# A nanobody against a molybdate transport regulator

A tyrosine, with an aromatic ring for packing and a hydroxyl for hydrogen bonding, marks a largely helical site on the target, a molybdate transport system regulatory protein from Lachnospiraceae (possibly one domain of it).

Target: MNYNYKVWLVNDDNVKFFGTGPMNLLKKTNELGSLNKAAQEMNMSYSKAFALIKKCENELSTKLLIRQVGGRDGGGSYITEEAKEFIQKYDDFNRRSNDAIKKIYNEIF

Starting nanobody: QVQLQESGGGLVQAGGSLRLSCAASGSLSDNDFVGWYRQAPGKQREFVAISYKGETQYAGSVKGRFTISRDNAKNTVYLQMNSLEPEDTAVYYCNVVIDDEEYWGQGTQVTVSA

A model of the two together, with the target as the first chain:
């Protein structure tokens, strides 16, 4: 027996704007140099990927992508320093949350 | 549920022009993502153009030749395709994202002959 959980961030209206999906999309974009390639690897359209990132940028009031003109792949995209910092905070939140939940799980079960 | 219907495809000689239209059954606003994709035989569907809040982006292979536009009053998205090349031959698909819901049209064939 084991456990699983999901955590995501919401705005003040309780609307989801960030989670593992947008985080993985940003990480893959930075790795591949292309939001379109990252979207393809995640089996989503470029429109959907771009909409997810724009939603997060609006809620954080900051740019997460730097668009670079070029390429047959729909242009290049890289993440900002602000995006890297936010991803680090979310990763730390996930890790520390998992540690706390693991302790509770081991106490109860 | 939003339905999308493309029109305006056909056969054209290289160097020619076509204008594609995409009629949406629901209301469109500038806060909605609209886009065009294409798929050539045996290839993956590829990004062509998107528009969001007056911002536009194009695939490198079509930039300067294609123009996406929309008329929200008519709930219609357009793709003006100029200086067509045989490599532009594909099925062209209209795409809209409204409130994280993605919608696709059935496609319209564009064939560019040498």
């Amino acid at each position: 027996m084991n456990y699983n959980y999901k955590v995501w961030l919401v705005n003040d209206d309780n609307v989801k704007f960030f989670g593992t999906g947008p985080m993985n999309l940003l990480k893959k974009t930075n790795e591949l140099g292309s939001l379109n390639k990252a979207a393809q690897e995640m089996n989503m359209s470029y429109s959907k990927a771009f909409a997810l990132i724009k939603k997060c940028e609006n809620e954080l009031s900051t740019k997460l992508l730097i668009r670079q003109v070029g390429g047959r792949d729909g242009g290049g995209s890289y993440i900002t320093e602000e995006a890297k910092e936010f991803i680090q905070k979310y990763d730390d939140f996930n890790r520390r949350s998992n540690d706390a939940i693991k302790k509770i799980y081991n106490e109860i079960f | 549920q939003v339905q999308l219907q493309e029109s305006g495809g056909g056969l054209v000689q290289a160097g020619g022009s076509l204008r594609l239209s995409c009629a949406a059954s629901g209301s469109l606003s500038d806060n909605d993502f609209v886009g065009w994709y294409r798929q050539a035989p045996g290839k993956q569907r590829e990004f062509v153009a998107i528009s969001y809040k007056g911002e536009t982006q194009y695939a490198g292979s079509v930039k300067g030749r294609f123009t996406i536009s929309r008329d929200n009053a008519k709930n219609t998205v357009y793709l003006q395709m100029n200086s067509l090349e045989p490599e532009d031959t594909a099925v062209y698909y209209c795409n809209v994202v409204i409130d994280d819901e993605e919608y696709w049209g059935q496609g319209t064939q564009v064939t560019v002959s040498a």

All structures and outcomes were computed, with each mutation's effect inferred from how a predicted interface was rated rather than from experiment. Each mutant was built from the incumbent, the best nanobody so far, and compared with it. Numbering is sequential along each chain, not by an antibody scheme.

## The edges of the site and the CDR2 face

The first mutant, p.Thr56Arg + p.Glu102Met, lowered predicted affinity sharply. Binder Thr56 had made no steady contact, whereas Glu102 in CDR3 had hydrogen-bonded to target Ser45, a role methionine fills poorly. No reliable binding arrangement emerged, and neither mutation could be blamed alone.

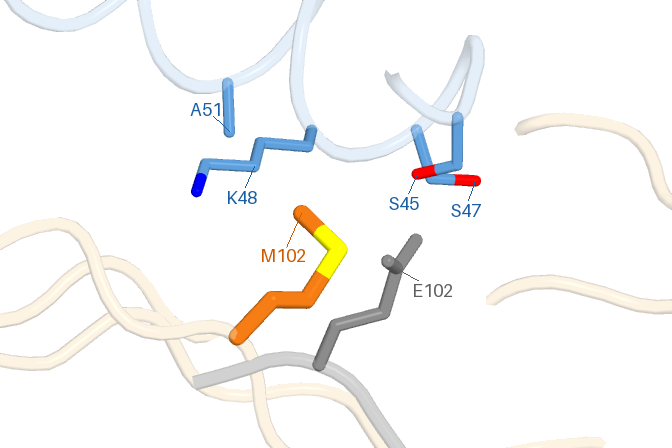
p.Glu102Met near target Ser45, Ser47, Lys48 and Ala51, with the old side chain gray, the new one orange and target residues blue. Only one of the repeated predictions is pictured each time, with dashes for its possible hydrogen bonds; a bond that most other predictions lack is treated as absent in the text.

With p.Gly54Gln, predicted affinity rose, giving a new incumbent. Neither residue at this CDR2 position touched the target consistently, although binder Ile50 gained packing against target Ser47. Any benefit was probably indirect, perhaps through loop shape.

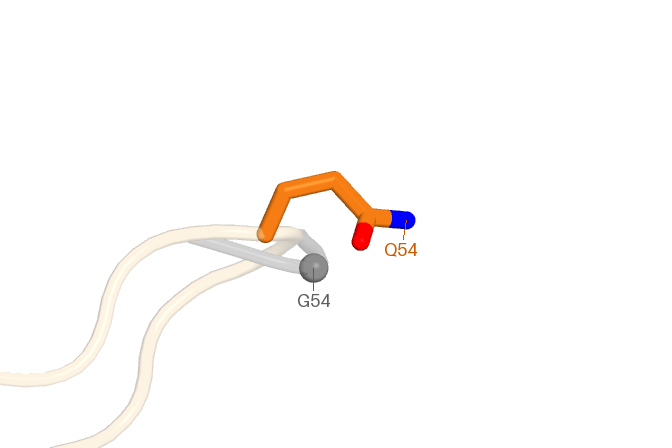
p.Gly54Gln, with no target residue near enough to draw.

The pair p.Ile50Glu + p.Glu102Asp was predicted to diminish binding greatly. Binder Ile50 had rested against target Tyr46, Ser47 and Phe50, and the mutant could not be placed with confidence. A charge beside those rings may have been costly, as may a shorter reach toward target Ser45.

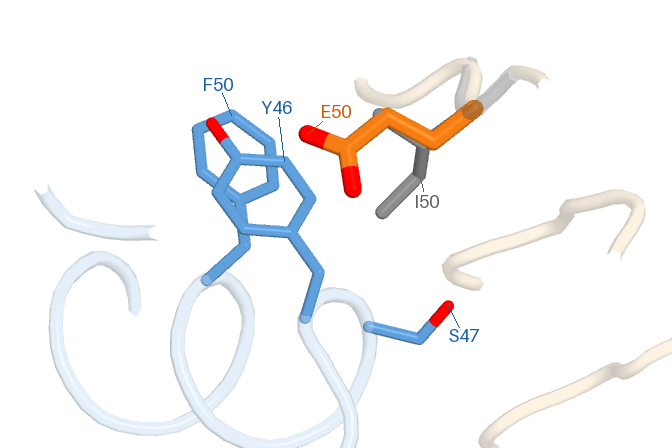
p.Ile50Glu laid onto the earlier pose, beside target Tyr46, Ser47 and Phe50.

Predicted affinity was lower for p.Ile50Ser + p.Asp100Gly. Binder Asp100 had formed a salt bridge with target Lys55 and a backbone hydrogen bond to Lys48. The nanobody now sat differently, its Ser50 just brushing target Asn58 and its Gly100 grazing target Tyr46. Removing both a nonpolar contact and a charge pair plausibly unsettled it.

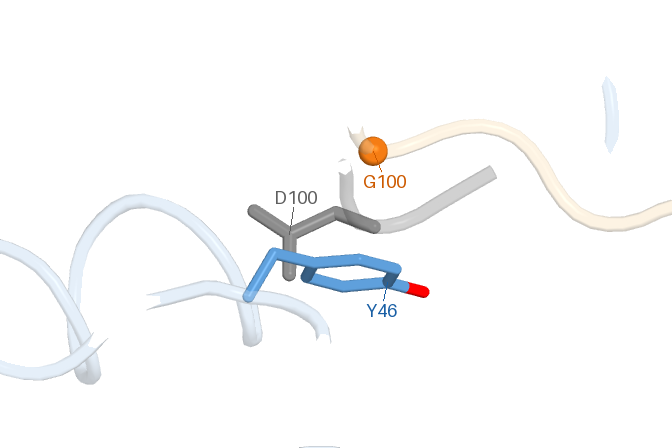
p.Asp100Gly near target Tyr46, with the old binder laid onto the new pose.

The p.Tyr52Ile mutant was expected to be a weaker binder. The tyrosine had lain against target Phe50 and Lys54, but isoleucine scarcely reached the lysine. Nearby packing shifted too, and binder Ile50 lost target Ser47. A broad ring seemed to cover this surface better than a short, branched chain.

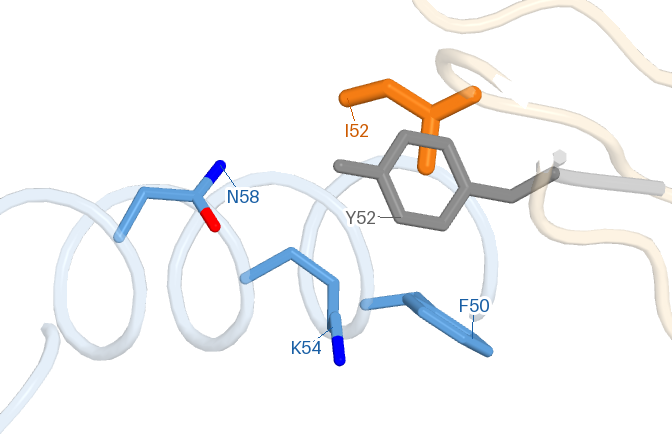
p.Tyr52Ile with target Phe50, Lys54 and Asn58.

For p.Ile50His + p.Asp100Leu, predicted affinity fell. Histidine kept contact with target Tyr46 and Phe50 but not Ser47. Leucine retained the backbone bond and packed against target Ala51, Leu52 and Lys55, without the salt bridge. Binder Gln57 also lost its hydrogen bond to target Tyr46. The added packing apparently did not offset the combined changes.

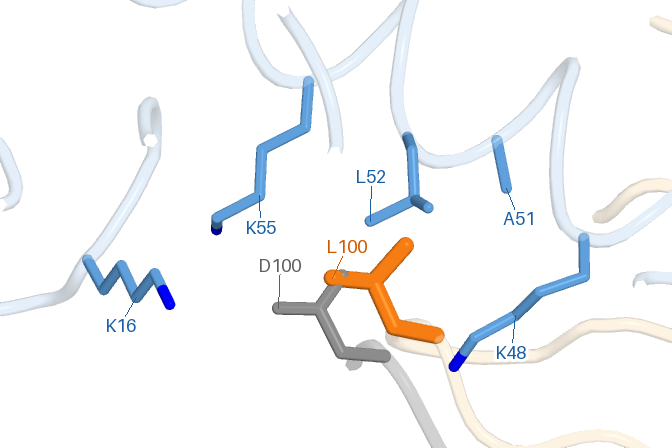
p.Asp100Leu among target Lys48, Ala51, Leu52 and Lys55.

The mutation p.Gln57Ile was predicted to boost binding and joined p.Gly54Gln in the incumbent. Glutamine had hydrogen-bonded to target Tyr46 and packed against Tyr46, Phe50 and Arg67. Isoleucine gave up the bond but stayed against the latter two, suggesting that a compact nonpolar group suited this patch better than an amide.

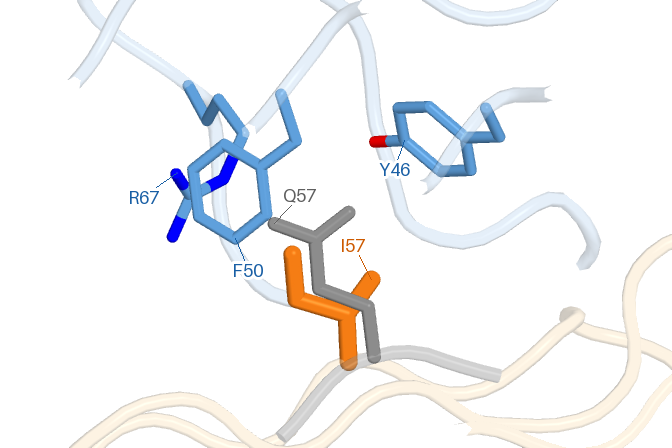
p.Gln57Ile beside target Tyr46, Phe50 and Arg67.

## Around target Ser47 and Ala51

Predicted affinity dropped steeply with p.Val97Thr. This CDR3 valine had packed against target Ser47 and Ala51, both of which threonine touched only lightly. The two side chains are similar in shape, so the likely cost was placing a hydroxyl where a methyl had fitted.

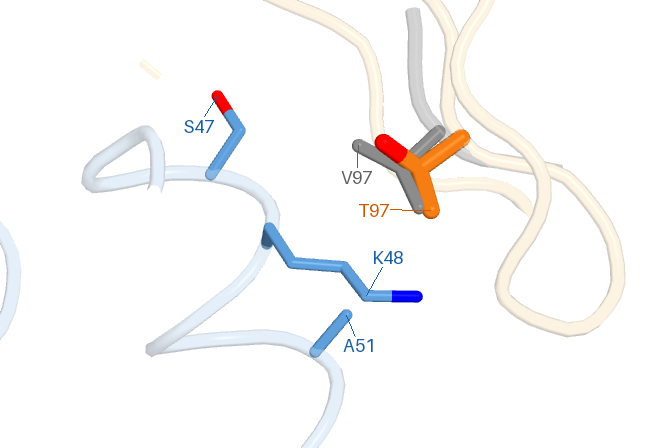
p.Val97Thr near target Ser47, Lys48 and Ala51.

The CDR1 mutant p.Phe33Gly + p.Val34Ala was expected to be a stronger binder, and both mutations were carried forward. Binder Phe33 had covered target Phe50, Ala51 and Lys54, while glycine only grazed Ala51. Binder Val34 had lacked steady contacts, and alanine brushed target Ser47. Meanwhile, binder Tyr52 gained packing on target Phe50 and Ala51, and binder Glu55 on that same phenylalanine, though binder Tyr37 lost packing on target Ser45. Trimming CDR1 may have let CDR2 settle closer, but neither mutation was tested alone.

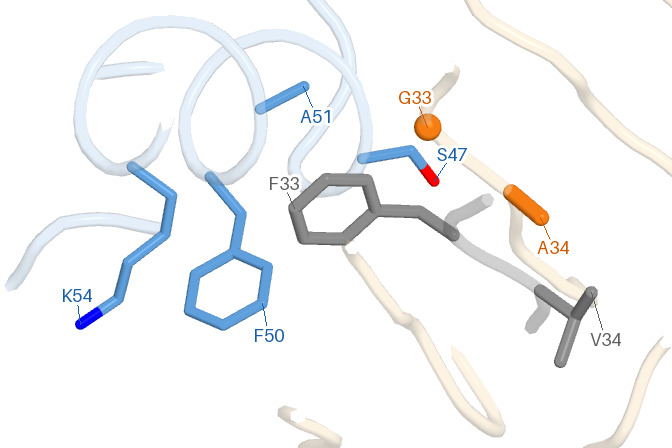
p.Phe33Gly + p.Val34Ala with target Ser47, Phe50, Ala51 and Lys54.

Combining p.Gly35Glu + p.Asn95His left predicted affinity far lower. Binder Gly35 had lain just within reach of target Ser47, to which binder Asn95 had hydrogen-bonded. The prediction settled on no dependable complex, perhaps because two larger side chains crowded the serine.

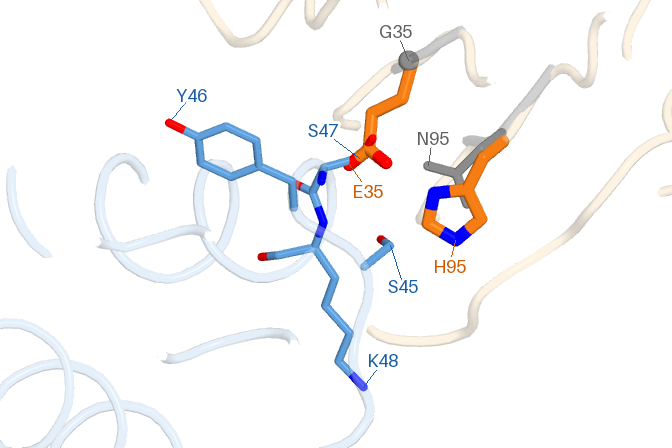
p.Gly35Glu + p.Asn95His laid onto the earlier pose, by target Ser45, Tyr46, Ser47 and Lys48.

## CDR3 and CDR2 along the helix

On its own, p.Asp100Val was predicted to diminish binding. Valine preserved the backbone bond to target Lys48 but lost the Lys55 salt bridge and packing on Leu52. Together with the glycine and leucine mutants, this suggested that negative charge was useful here.

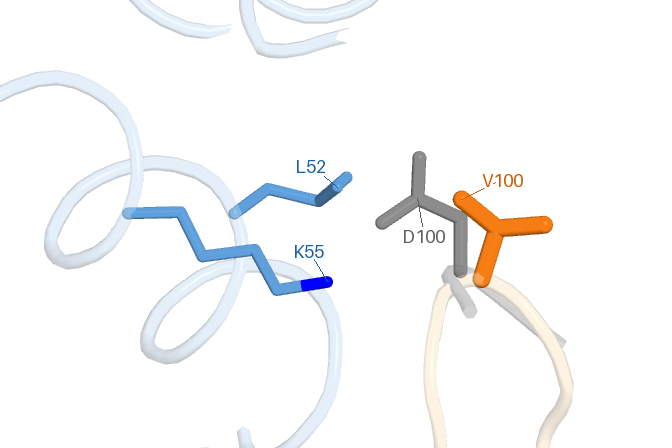
p.Asp100Val near target Leu52 and Lys55.

A much weaker binder was expected from p.Asn95Arg. Asparagine had hydrogen-bonded to target Ser47, whereas the arginine mutant found no convincing placement. Arginine can donate hydrogen bonds too, but was probably too long for this spot, and its charge may have been unwelcome near target Lys48.

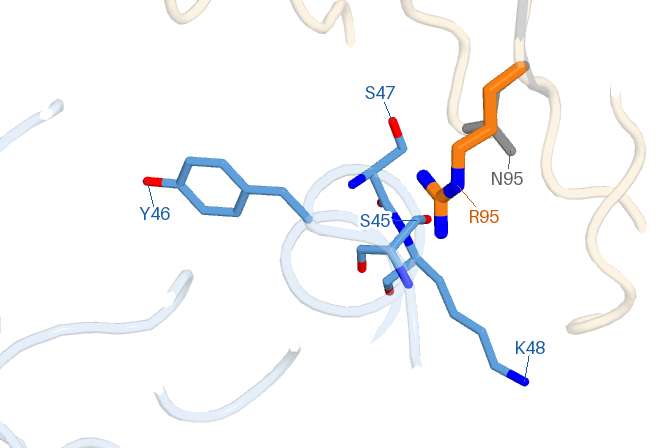
p.Asn95Arg laid onto the earlier pose, with target Ser45, Tyr46, Ser47 and Lys48.

With p.Ile50Phe + p.Asn95Gly, predicted affinity fell heavily. The new ring packed against target Ser47, Phe50 and Ala51 but left Tyr46, and glycine lost the bond to Ser47. Binder Glu102 and Trp104 also stopped packing on target Ser45, and Glu102 lost its bond to that residue's backbone. Glycine could not have caused crowding, so the missing amide, the bulkier ring or both may have been responsible.

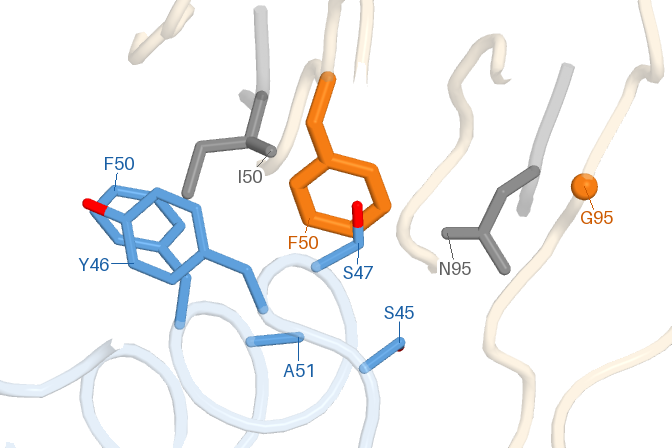
p.Ile50Phe + p.Asn95Gly with target Ser45, Tyr46, Ser47, Phe50 and Ala51.

Predicted affinity was much lower after p.Ile57Phe. In this incumbent, isoleucine had touched target Tyr46, Phe50 and Arg67, but phenylalanine kept only Arg67. Binder Glu102 again lost its bond to the backbone of target Ser45. Being nonpolar was apparently insufficient, and the rigid ring may not have fitted where glutamine and isoleucine had.

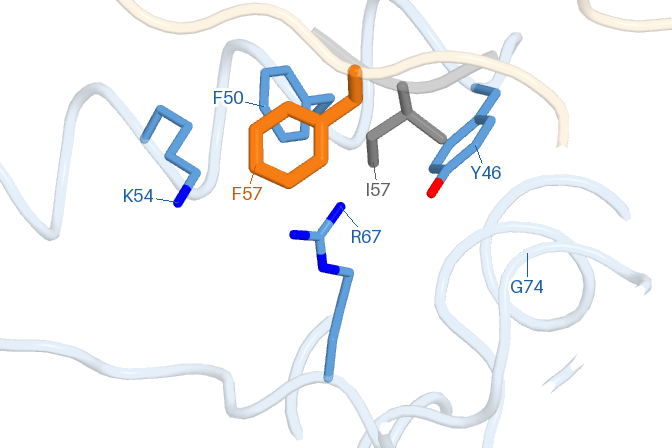
p.Ile57Phe near target Tyr46, Phe50, Lys54 and Arg67.

The combination p.Gly35Arg + p.Tyr52Ser was predicted to diminish binding severely, and no trustworthy pose resulted. Serine removed a ring that had spanned target Phe50, Ala51, Lys54 and Lys55, while arginine added bulk where glycine had skimmed target Ser47. Either could have accounted for the loss.

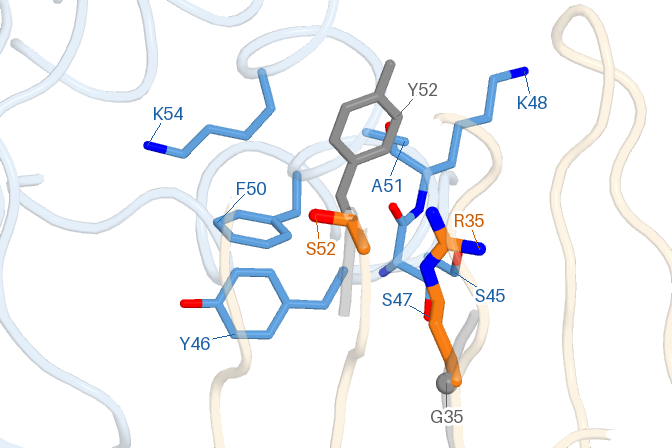
p.Gly35Arg + p.Tyr52Ser laid onto the earlier pose, along target Ser47, Phe50, Ala51 and Lys54.

The mutation p.Val97Ile left predicted affinity essentially unchanged, and the incumbent stayed. Isoleucine kept valine's packing on target Ser47 and Lys48 and added Ala51, while binder Asn95 gained a hydrogen bond to target Ser45. The extra contacts brought no clear benefit, but the contrast with threonine suggested that polarity mattered more here than one added carbon.

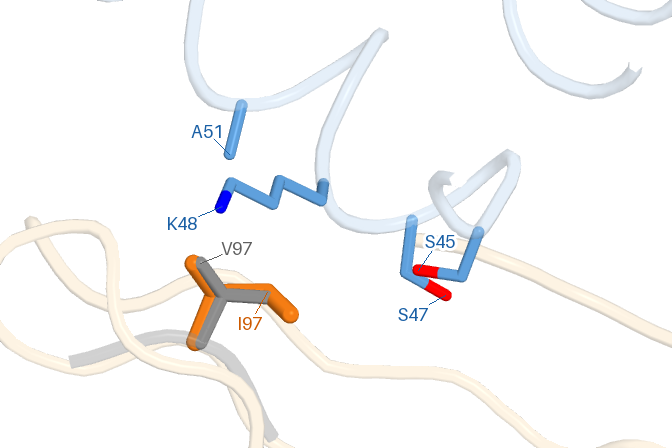
p.Val97Ile with target Ser45, Ser47, Lys48 and Ala51.

## The whole interface

The best design carried p.Phe33Gly + p.Val34Ala + p.Gly54Gln + p.Gln57Ile. Its predicted affinity was far higher than that of the starting nanobody, although its modelled interface was only moderately confident.

Final nanobody: QVQLQESGGGLVQAGGSLRLSCAASGSLSDNDGAGWYRQAPGKQREFVAISYKQETIYAGSVKGRFTISRDNAKNTVYLQMNSLEPEDTAVYYCNVVIDDEEYWGQGTQVTVSA

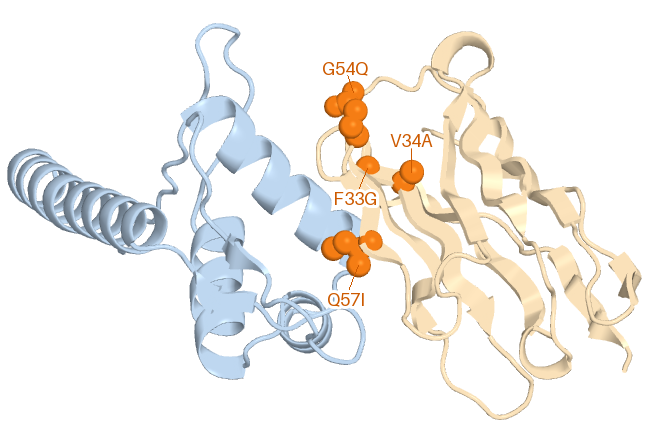
The final complex, with the target pale blue, the binder pale orange and side chains that differ from the start as orange spheres.

Against target Tyr46 and Phe50, the predictions favored compact nonpolar side chains, namely isoleucine at binder positions 57 and 50, though the latter was only ever changed in pairs. They favored tyrosine at binder position 52 across the helix, helped by a trimmed CDR1, and glutamine at 54 for reasons the contacts left unclear.

Around target Ser47, they favored asparagine at binder position 95, valine or isoleucine at 97, and probably glycine at 35. Aspartate at 100 suited target Lys55. Binder Glu102 hydrogen-bonded to target Ser45 but was never changed alone. The untested binder residues Tyr37, Phe47 and Trp104 held target Ser45 through Ser47, and Glu55 paired with target Lys54.

The predictions argued against long charged side chains near target Ser47, a hydroxyl at binder position 97, phenylalanine at 57, and giving up either the ring at 52 or the negative charge at 100.